Reading the interface of a minibinder against a DUF2493 protein

A proline sits in a loop just ahead of a strand on the target, a DUF2493 domain-containing protein from Methylobacterium. Its ring offers a small, rigid, nonpolar surface, with a phenylalanine, a tryptophan and several charged residues nearby. The binder is an 89-residue miniprotein. Nothing here is measured: all structures and effects on binding are computed.

Target sequence: MIIAVTGGRTFSERRLAFRSLDEVDVVLGGICGLVEGGASGLDTFAREWAVERGVPFETMPADWRRWGKAMAGRARNQDMLRRWRPFALVAFEGNEGTADMVERAGLARIPVIHATANGLVMPASLQ

Starting binder sequence: MAEERIDLGLGRIVTIRPIDDDVVEVELRRPDGSRLVARYDMRTGIVEVPVPSTGRIVRVESRFIYRPSADPHQVLFAVWPAFRAAMAA

The two are predicted to dock like this:
């Protein structure tokens, strides 16, 4: 399964990120590709997880030169979902950029798995 | 498509070699010096990986059944389930 991840630029719980992604890998029957946005925080931990576990990954950074500060994150989020059509979005705690990504996944009918301190919240479409 | 190289970190290197218009060879070199070699036929979506320890061939149908894109990561993601199965064998 290909997954995309989203979460805060200040997300600091590296062990939670690793535990959550390990659980997603088991629940989905194997991650064959992880797509993250190249930001600080959760994106960095997801990439580090992929390196540690030997899971392939792709980094899709926002294009600040093309879109400017206000639009770059939103444009990248849309492009990520359109290009990769991930089986699921794994959403961690975050801010407006994370909320935007979750909303876009919903509109694209991509299931959202919420990774919380107390475990994964699986959407009904994956049960 | 030209030959492409993807570094997965921690001594894991993937090399993608076009064989013809519809077939690529994907080599995974691991830190212990071992190698797995996938043959990916993009017309059929079939990925085949010989398992060196047993001589058996792992065969997986990839979810990506289309012409090779210019993006080597799409090829890598498509073959990865076969590598994972071969490593588990």
């Amino acid at each position: 399964m290909i997954i995309a991840v989203t979460g805060g630029r200040t997300f600091s719980e590296r062990r939670l990120a690793f535990r959550s992604l390990d659980e997603v890998d088991v629940v989905l029957g194997g991650i064959c590709g992880l797509v993250e946005g190249g930001a600080s925080g959760l994106d960095t931990f997801a990439r580090e997880w992929a390196v540690e576990r030997g899971v392939p990954f792709e980094t899709m950074p926002a294009d600040w030169r093309r879109w400017g500060k206000a639009m770059a994150g939103r444009a990248r989020n849309q492009d990520m979902l359109r290009r990769w059509r991930p089986f699921a979005l794994v959403a961690f705690e975050g801010n407006e950029g994370t909320a935007d990504m979750v909303e876009r996944a919903g509109l694209a009918r991509i299931p959202v798995i919420h990774a919380t301190a107390n475990g994964l919240v699986m959407p009904a479409s994956l049960q | 498509m030209a030959e492409e190289r993807i570094d997965l970190g921690l001594g894991r290197i993937v090399t993608i070699r076009p064989i013809d218009d519809d077939v690529v060879e994907v080599e995974l070199r691991r830190p212990d010096g071992s190698r797995l070699v996938a043959r990916y036929d993009m017309r059929t979506g079939i990925v085949e990986v010989p398992v060196p320890s047993t001589g058996r061939i792992v065969r997986v149908e990839s979810r990506f059944i289309y012409r090779p894109s210019a993006d080597p990561h799409q090829v890598l993601f498509a073959v990865w389930p076969a590598f994972r199965a071969a490593m588990a064998a």

That proline is the target's P56. The binder meets the site with a helix, two strands and neighbouring loops. Substitutions always refer to the binder, and each mutant is made from and compared with the running best, initially the starting design.

What does L76N do? The binder's L76 lies in the helix and rests against the target's P56.

Result: The substitution is predicted to be severely damaging. The mutant has no reliable modelled placement on the target. Asparagine is close to leucine in size, but its polar amide is probably a poor partner for a proline ring.

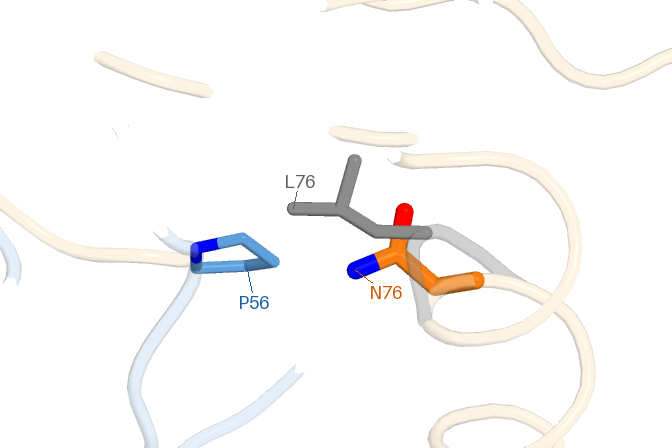
L76N beside the target's P56, with the old side chain gray, the new one orange and target residues blue. Throughout, dashed lines are the polar contacts of just the one model drawn; the description keeps to bonds found in a majority of the models.

How does R12E/D71S fare? R12, on the binder's second strand, hydrogen-bonds to the backbone of the target's V51 and touches G54. The binder's loop residue D71 forms a salt bridge with the target's R83 but also lies near the like-charged E58.

Result: Predicted binding is much weaker, and the binding mode becomes uncertain. Glutamate cannot donate arginine's hydrogen bond and serine cannot form a salt bridge, so either loss could matter.

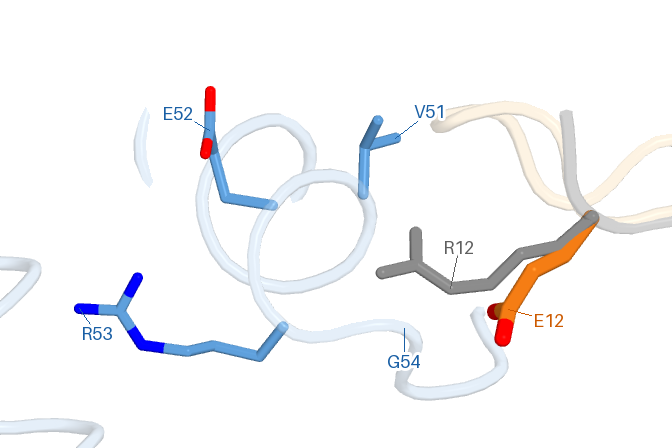
R12E laid onto the earlier design's pose, with the target's V51, E52, R53 and G54.

What about R63K/L76M, which preserves each side chain's character? The binder's loop residue R63 only grazes the target's M1, while L76 leans on P56.

Result: The pair is expected to reduce affinity sharply, and no dependable complex emerges. Flexible, unbranched methionine may fit the proline less well than leucine, though the lysine could share the blame.

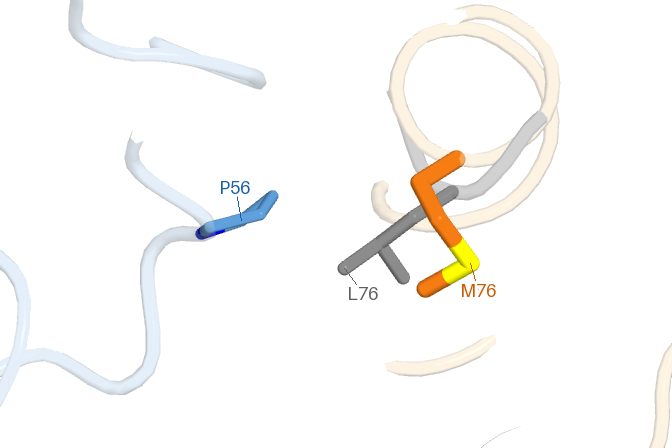
L76M with the target's P56.

What happens with L76F, which puts an aromatic ring where the binder's leucine meets the target's P56?

Result: This is predicted to be highly deleterious, with no trustworthy docking arrangement. Aromatic rings often stack well on proline, but this spot may lack the room. Being hydrophobic is apparently not enough at position 76.

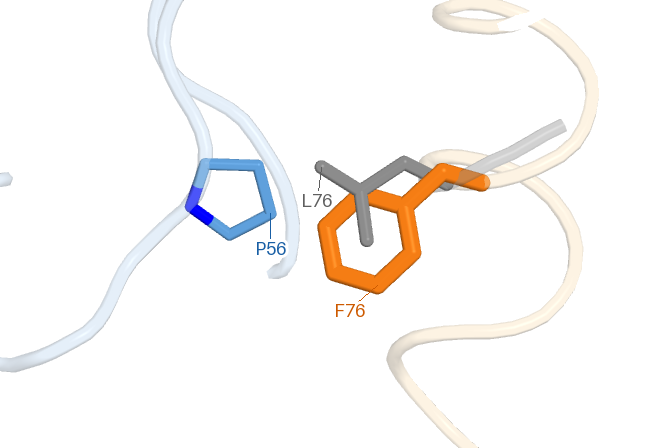
L76F with the target's P56.

What is the effect of R63M alone? It removes the charge from a binder loop residue that just brushes the target's M1.

Result: Predicted binding is weaker, and the binder's position is unresolved. So faint an original contact does not explain the loss.

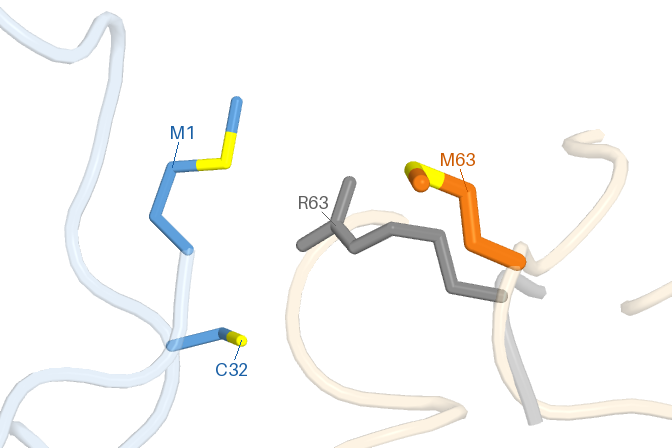
R63M with the target's M1 and C32.

How do two aromatic substitutions, L8Y/D71F, compare? L8, on the binder's first strand, touches the target's P56, and D71 lies between the attraction of R83 and the repulsion of E58.

Result: The mutant is expected to reduce affinity. Y8 contacts the target's F57 instead of P56, and F71 finds no lasting partner. Giving up the proline contact or the salt bridge could be responsible.

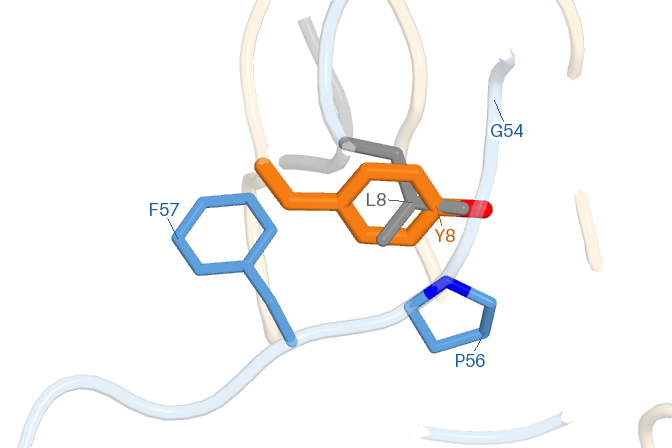
L8Y with the target's G54, P56 and F57.

What follows from L10I/R63D? The binder's L10 sits in a loop against V51, on a target helix, and R63 has only its glancing contact with the target's M1.

Result: The combination is predicted to be damaging, and its placement is uncertain. Isoleucine branches nearer the backbone and may meet V51 differently, but replacing R63 is already unfavourable alone and could account for the drop.

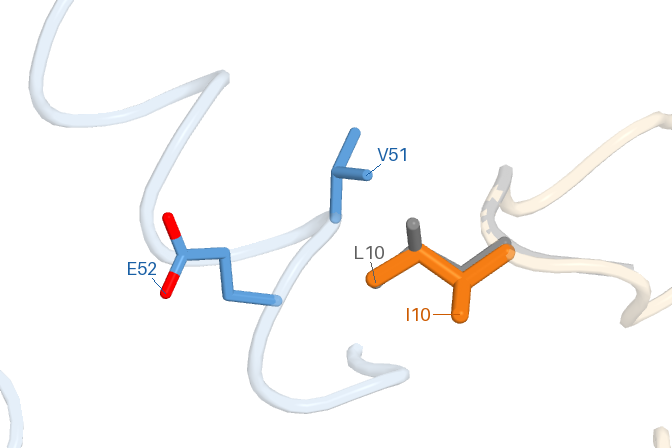
L10I with the target's V51 and E52.

What does R12E/F77L bring? R12 holds the backbone of the target's V51, while F77 projects from the binder's helix to touch the target's I2, G33, P56, F57 and W84.

Result: Predicted binding is far weaker, with no credible complex. Leucine probably cannot span the patch that phenylalanine covers. However, R12E also appears in an earlier unfavourable mutant, so the cost of F77L itself is unknown.

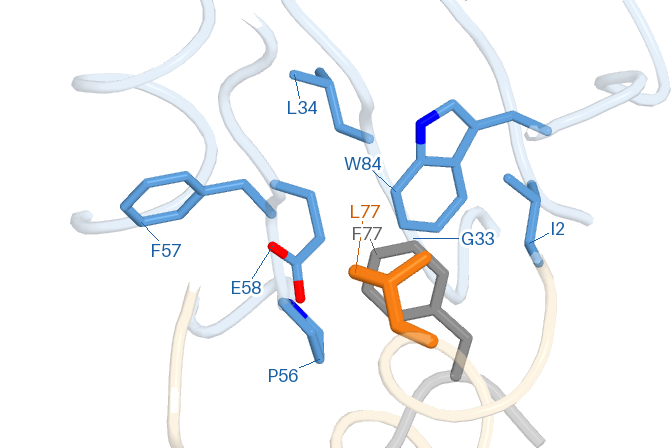
F77L with the target's I2, G33, L34, P56, F57, E58 and W84.

How does the helix respond to H73Y/Q74W? The binder's H73 lies against the target's E58 and hydrogen-bonds to it, and Q74 touches the target's W84.

Result: The pair is predicted to be neutral, so the running best is unchanged. Y73 contacts the target's F57, E58 and W84, and W74 reaches I2 and W84. The added nonpolar contact may simply offset the lost hydrogen bond.

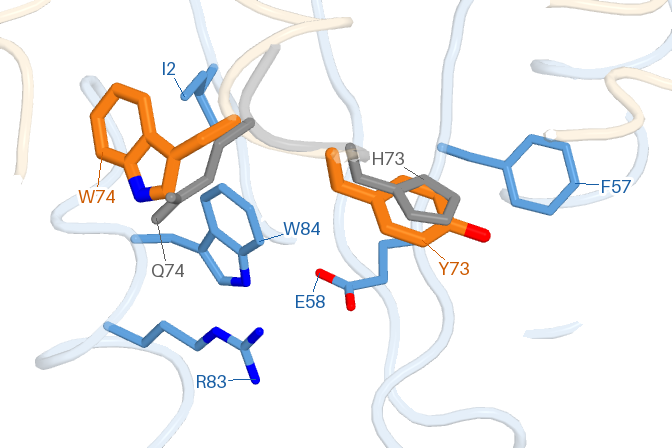
H73Y/Q74W with the target's I2, F57, E58, R83 and W84.

What about R12W/F77A? One substitution replaces the binder arginine that bonds to the target's V51 backbone, and the other shrinks the phenylalanine lying among I2, G33, P56, F57 and W84.

Result: This is expected to reduce affinity greatly, and the model cannot place the binder with confidence. Alanine would leave the nonpolar patch largely uncovered, and tryptophan is unlikely to reproduce arginine's bond. Their separate effects cannot be told apart.

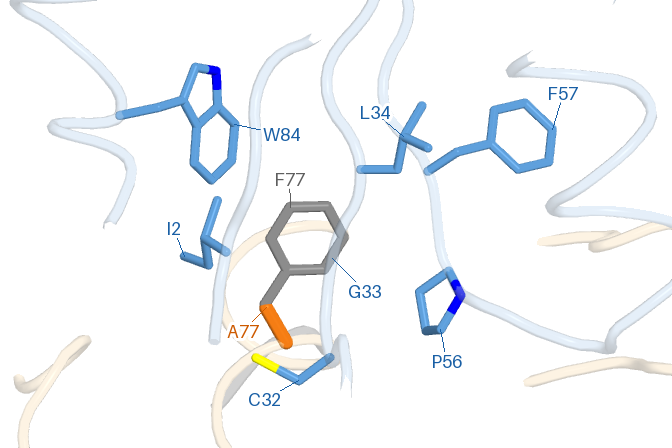
F77A laid onto the earlier design's pose, with the target's I2, C32, G33, L34, P56, F57 and W84.

What does H73M do alone? It trades the binder histidine that touches and hydrogen-bonds to the target's E58 for a flexible nonpolar chain.

Result: The substitution is predicted to be highly advantageous, and the mutant becomes the running best. M73 still touches E58 and also reaches the target's W84. Elsewhere, the binder's R84 gains contact with the target's G30, and D71 no longer sits close to E58. Methionine may settle against the tryptophan well enough to outweigh the hydrogen bond.

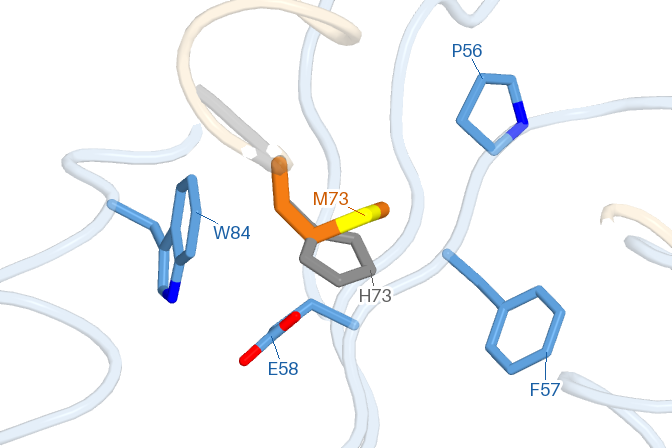
H73M with the target's P56, F57, E58 and W84.

How does M73Y/R84E perform on this background? M73 touches the target's E58 and W84. Further along the helix, the binder's R84 forms a salt bridge with the target's D25, touches G30 and hydrogen-bonds to the backbone of I31.

Result: The pair is predicted to be strongly deleterious, leaving the binding mode undefined. Glutamate would face D25 with a like charge and could not donate the hydrogen bond. Tyrosine also gives up methionine's advantage, so both probably contribute.

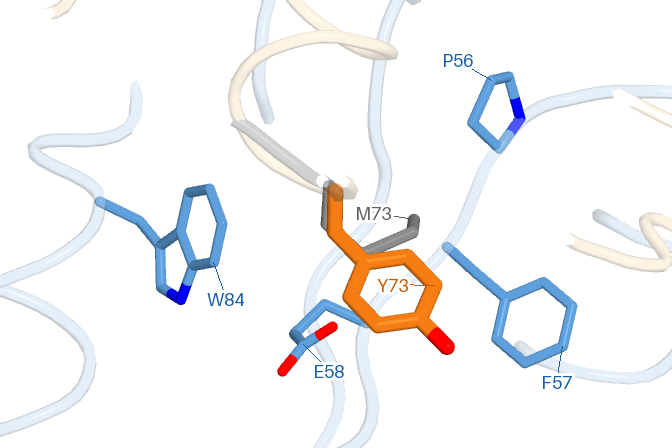
M73Y laid onto the earlier design's pose, with the target's P56, F57, E58 and W84.

What comes of L8F, which enlarges the binder strand residue resting on the target's P56?

Result: The substitution is predicted to be tolerated, with no clear gain, and is not kept. F8 spreads over the target's G54, V55, P56 and F57, while the binder's R84 loses touch with G30. There seems to be room for a ring here, but broader contact need not improve predicted binding.

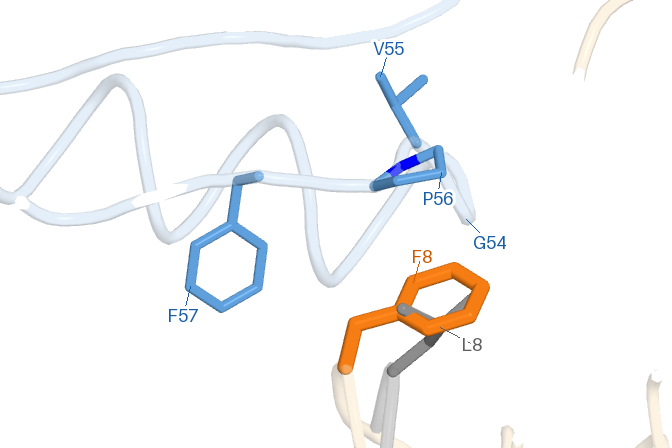
L8F with the target's G54, V55, P56 and F57.

What is the effect of L10R? In the running best, the binder's L10 lies against the target's V51 and the acidic E52.

Result: Predicted binding is weaker. R10 keeps contact with V51 and forms a salt bridge with E52. An exposed ion pair competes with water, and it may be worth less than leucine's compact fit.

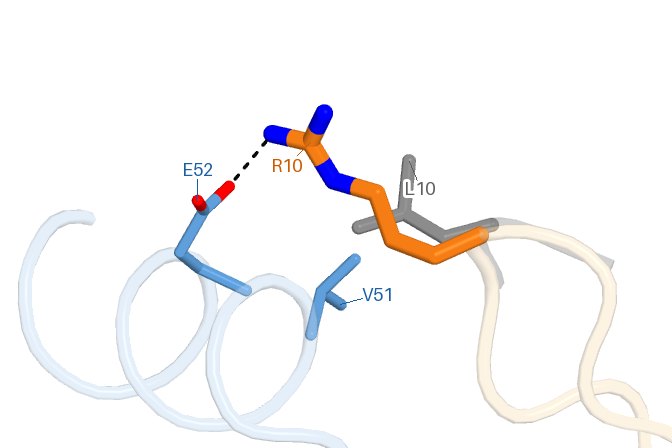
L10R with the target's V51 and E52.

How does L8F/I65L fare? The binder's L8 touches the target's P56, whereas its loop residue I65 has no persistent target contact.

Result: The pair is predicted to be neutral and is not carried forward. F8 again covers the target's G54 through F57, and L65 stays off the interface. The binder's L10 loses contact with E52, and its R84 with G30. Given the similar outcome of L8F alone, I65L appears to add little.

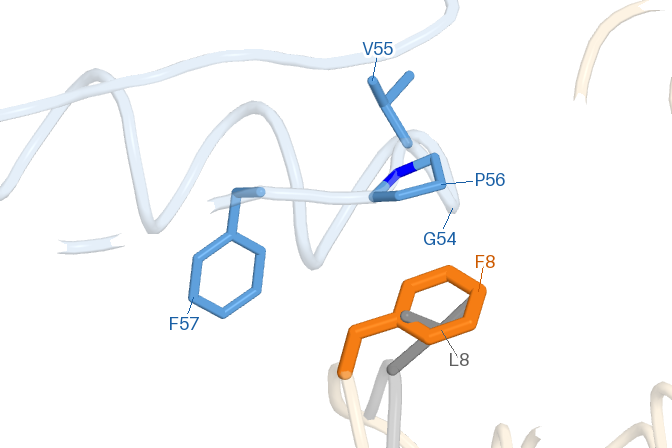
L8F, made alongside I65L, with the target's G54, V55, P56 and F57.

What does L10M/P81I do? The binder's L10 touches the target's V51 and E52, and P81, in the binder's helix, rests on the target's loop residue C32.

Result: The mutant is expected to reduce affinity substantially. M10 retains only V51, and I81 merely skims the target's G29 and C32, although the binder's R63 now contacts M1. Looser packing at either position, or a change in helix shape without the proline, could explain it.

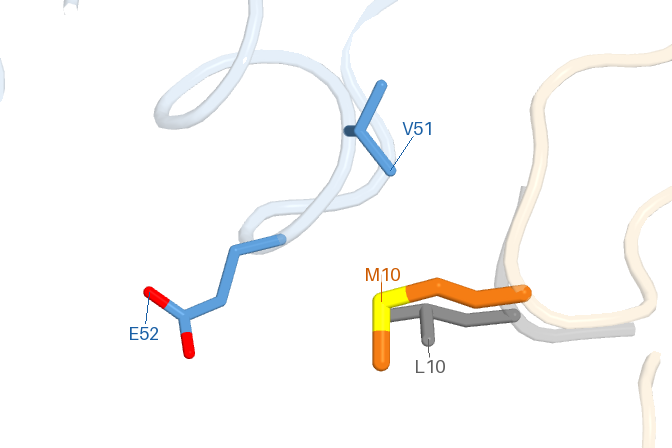
L10M with the target's V51 and E52.

What about the loop substitutions F64P/S69D? The binder's F64 touches I2 on a target strand, while S69 has no regular partner on the target.

Result: The pair is predicted to be beneficial and joins H73M in the running best. Neither new residue makes a sustained target contact, so the contacts do not explain the gain. Proline might stiffen the loop, or aspartate might alter its electrostatics, but neither is tested alone.

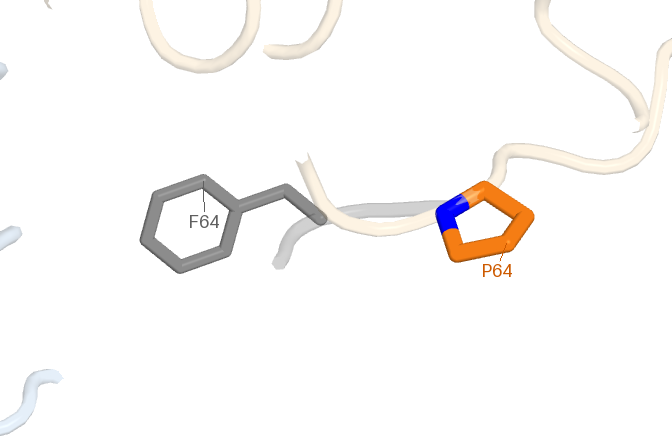
F64P, with the old binder laid onto the new pose and no target residue close enough to be drawn.

What happens with L8F/L76V? Both binder leucines touch the target's P56, one from the strand and one from the helix.

Result: The pair is expected to enhance affinity and becomes the running best. F8 contacts P56 and F57, V76 stays on P56, and the binder's D71 gains contact with the target's W84. Compact, branched valine may suit the tight space at position 76 and leave room for the ring. L8F alone is neutral on the earlier background, which points to valine or the combination without separating them.

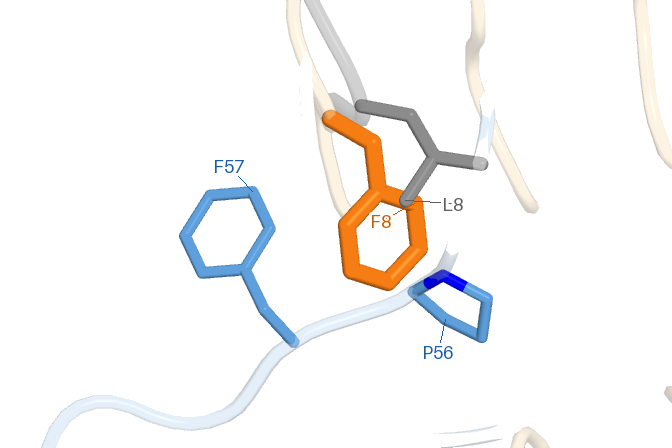
L8F, made alongside L76V, with the target's P56 and F57.

The overall best design carries L8F/F64P/S69D/H73M/L76V. Its predicted binding is much stronger than that of the starting design, and its interface is modelled with confidence.

Final binder sequence: MAEERIDFGLGRIVTIRPIDDDVVEVELRRPDGSRLVARYDMRTGIVEVPVPSTGRIVRVESRPIYRPDADPMQVVFAVWPAFRAAMAA

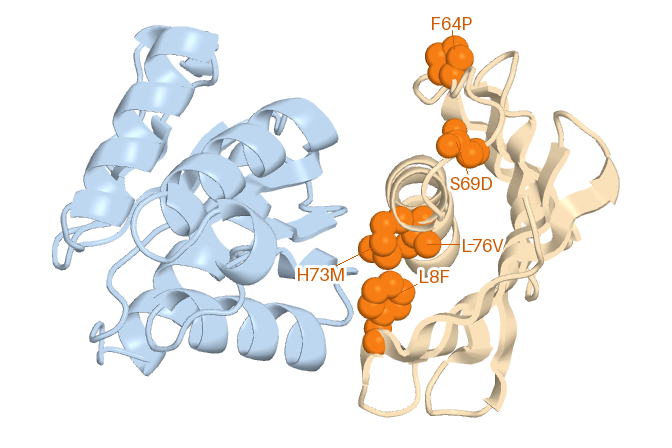
The whole final complex, with the target pale blue, the binder pale orange and the side chains that differ from the start as orange spheres.

The predictions favor a binder that surrounds the target's P56 with well-fitted nonpolar side chains. Binder position 76 suits a compact, branched residue, leucine or, alongside F8, valine, while position 8 accepts leucine or phenylalanine. W80 covers the target's P56 and C32, though it is never varied, and P81 adjoins it on C32. F77 spans the patch from the target's I2 to W84. Methionine at position 73, which ends up against the target's F57 and W84, gives the clearest gain from a single substitution.

Around that core, the predictions favor L10 against the target's V51, R12 bonding to the V51 backbone, and the binder's R84 pairing with D25. The evidence for R12, F77, P81 and R84 comes only from paired substitutions. Away from direct contact, P64 and D69 are favored together, and R63 is best retained. The changes to avoid are asparagine, phenylalanine and probably methionine at 76, a smaller residue at 77, acidic residues at 12 or 84, and trading the leucine at 10 for a salt bridge.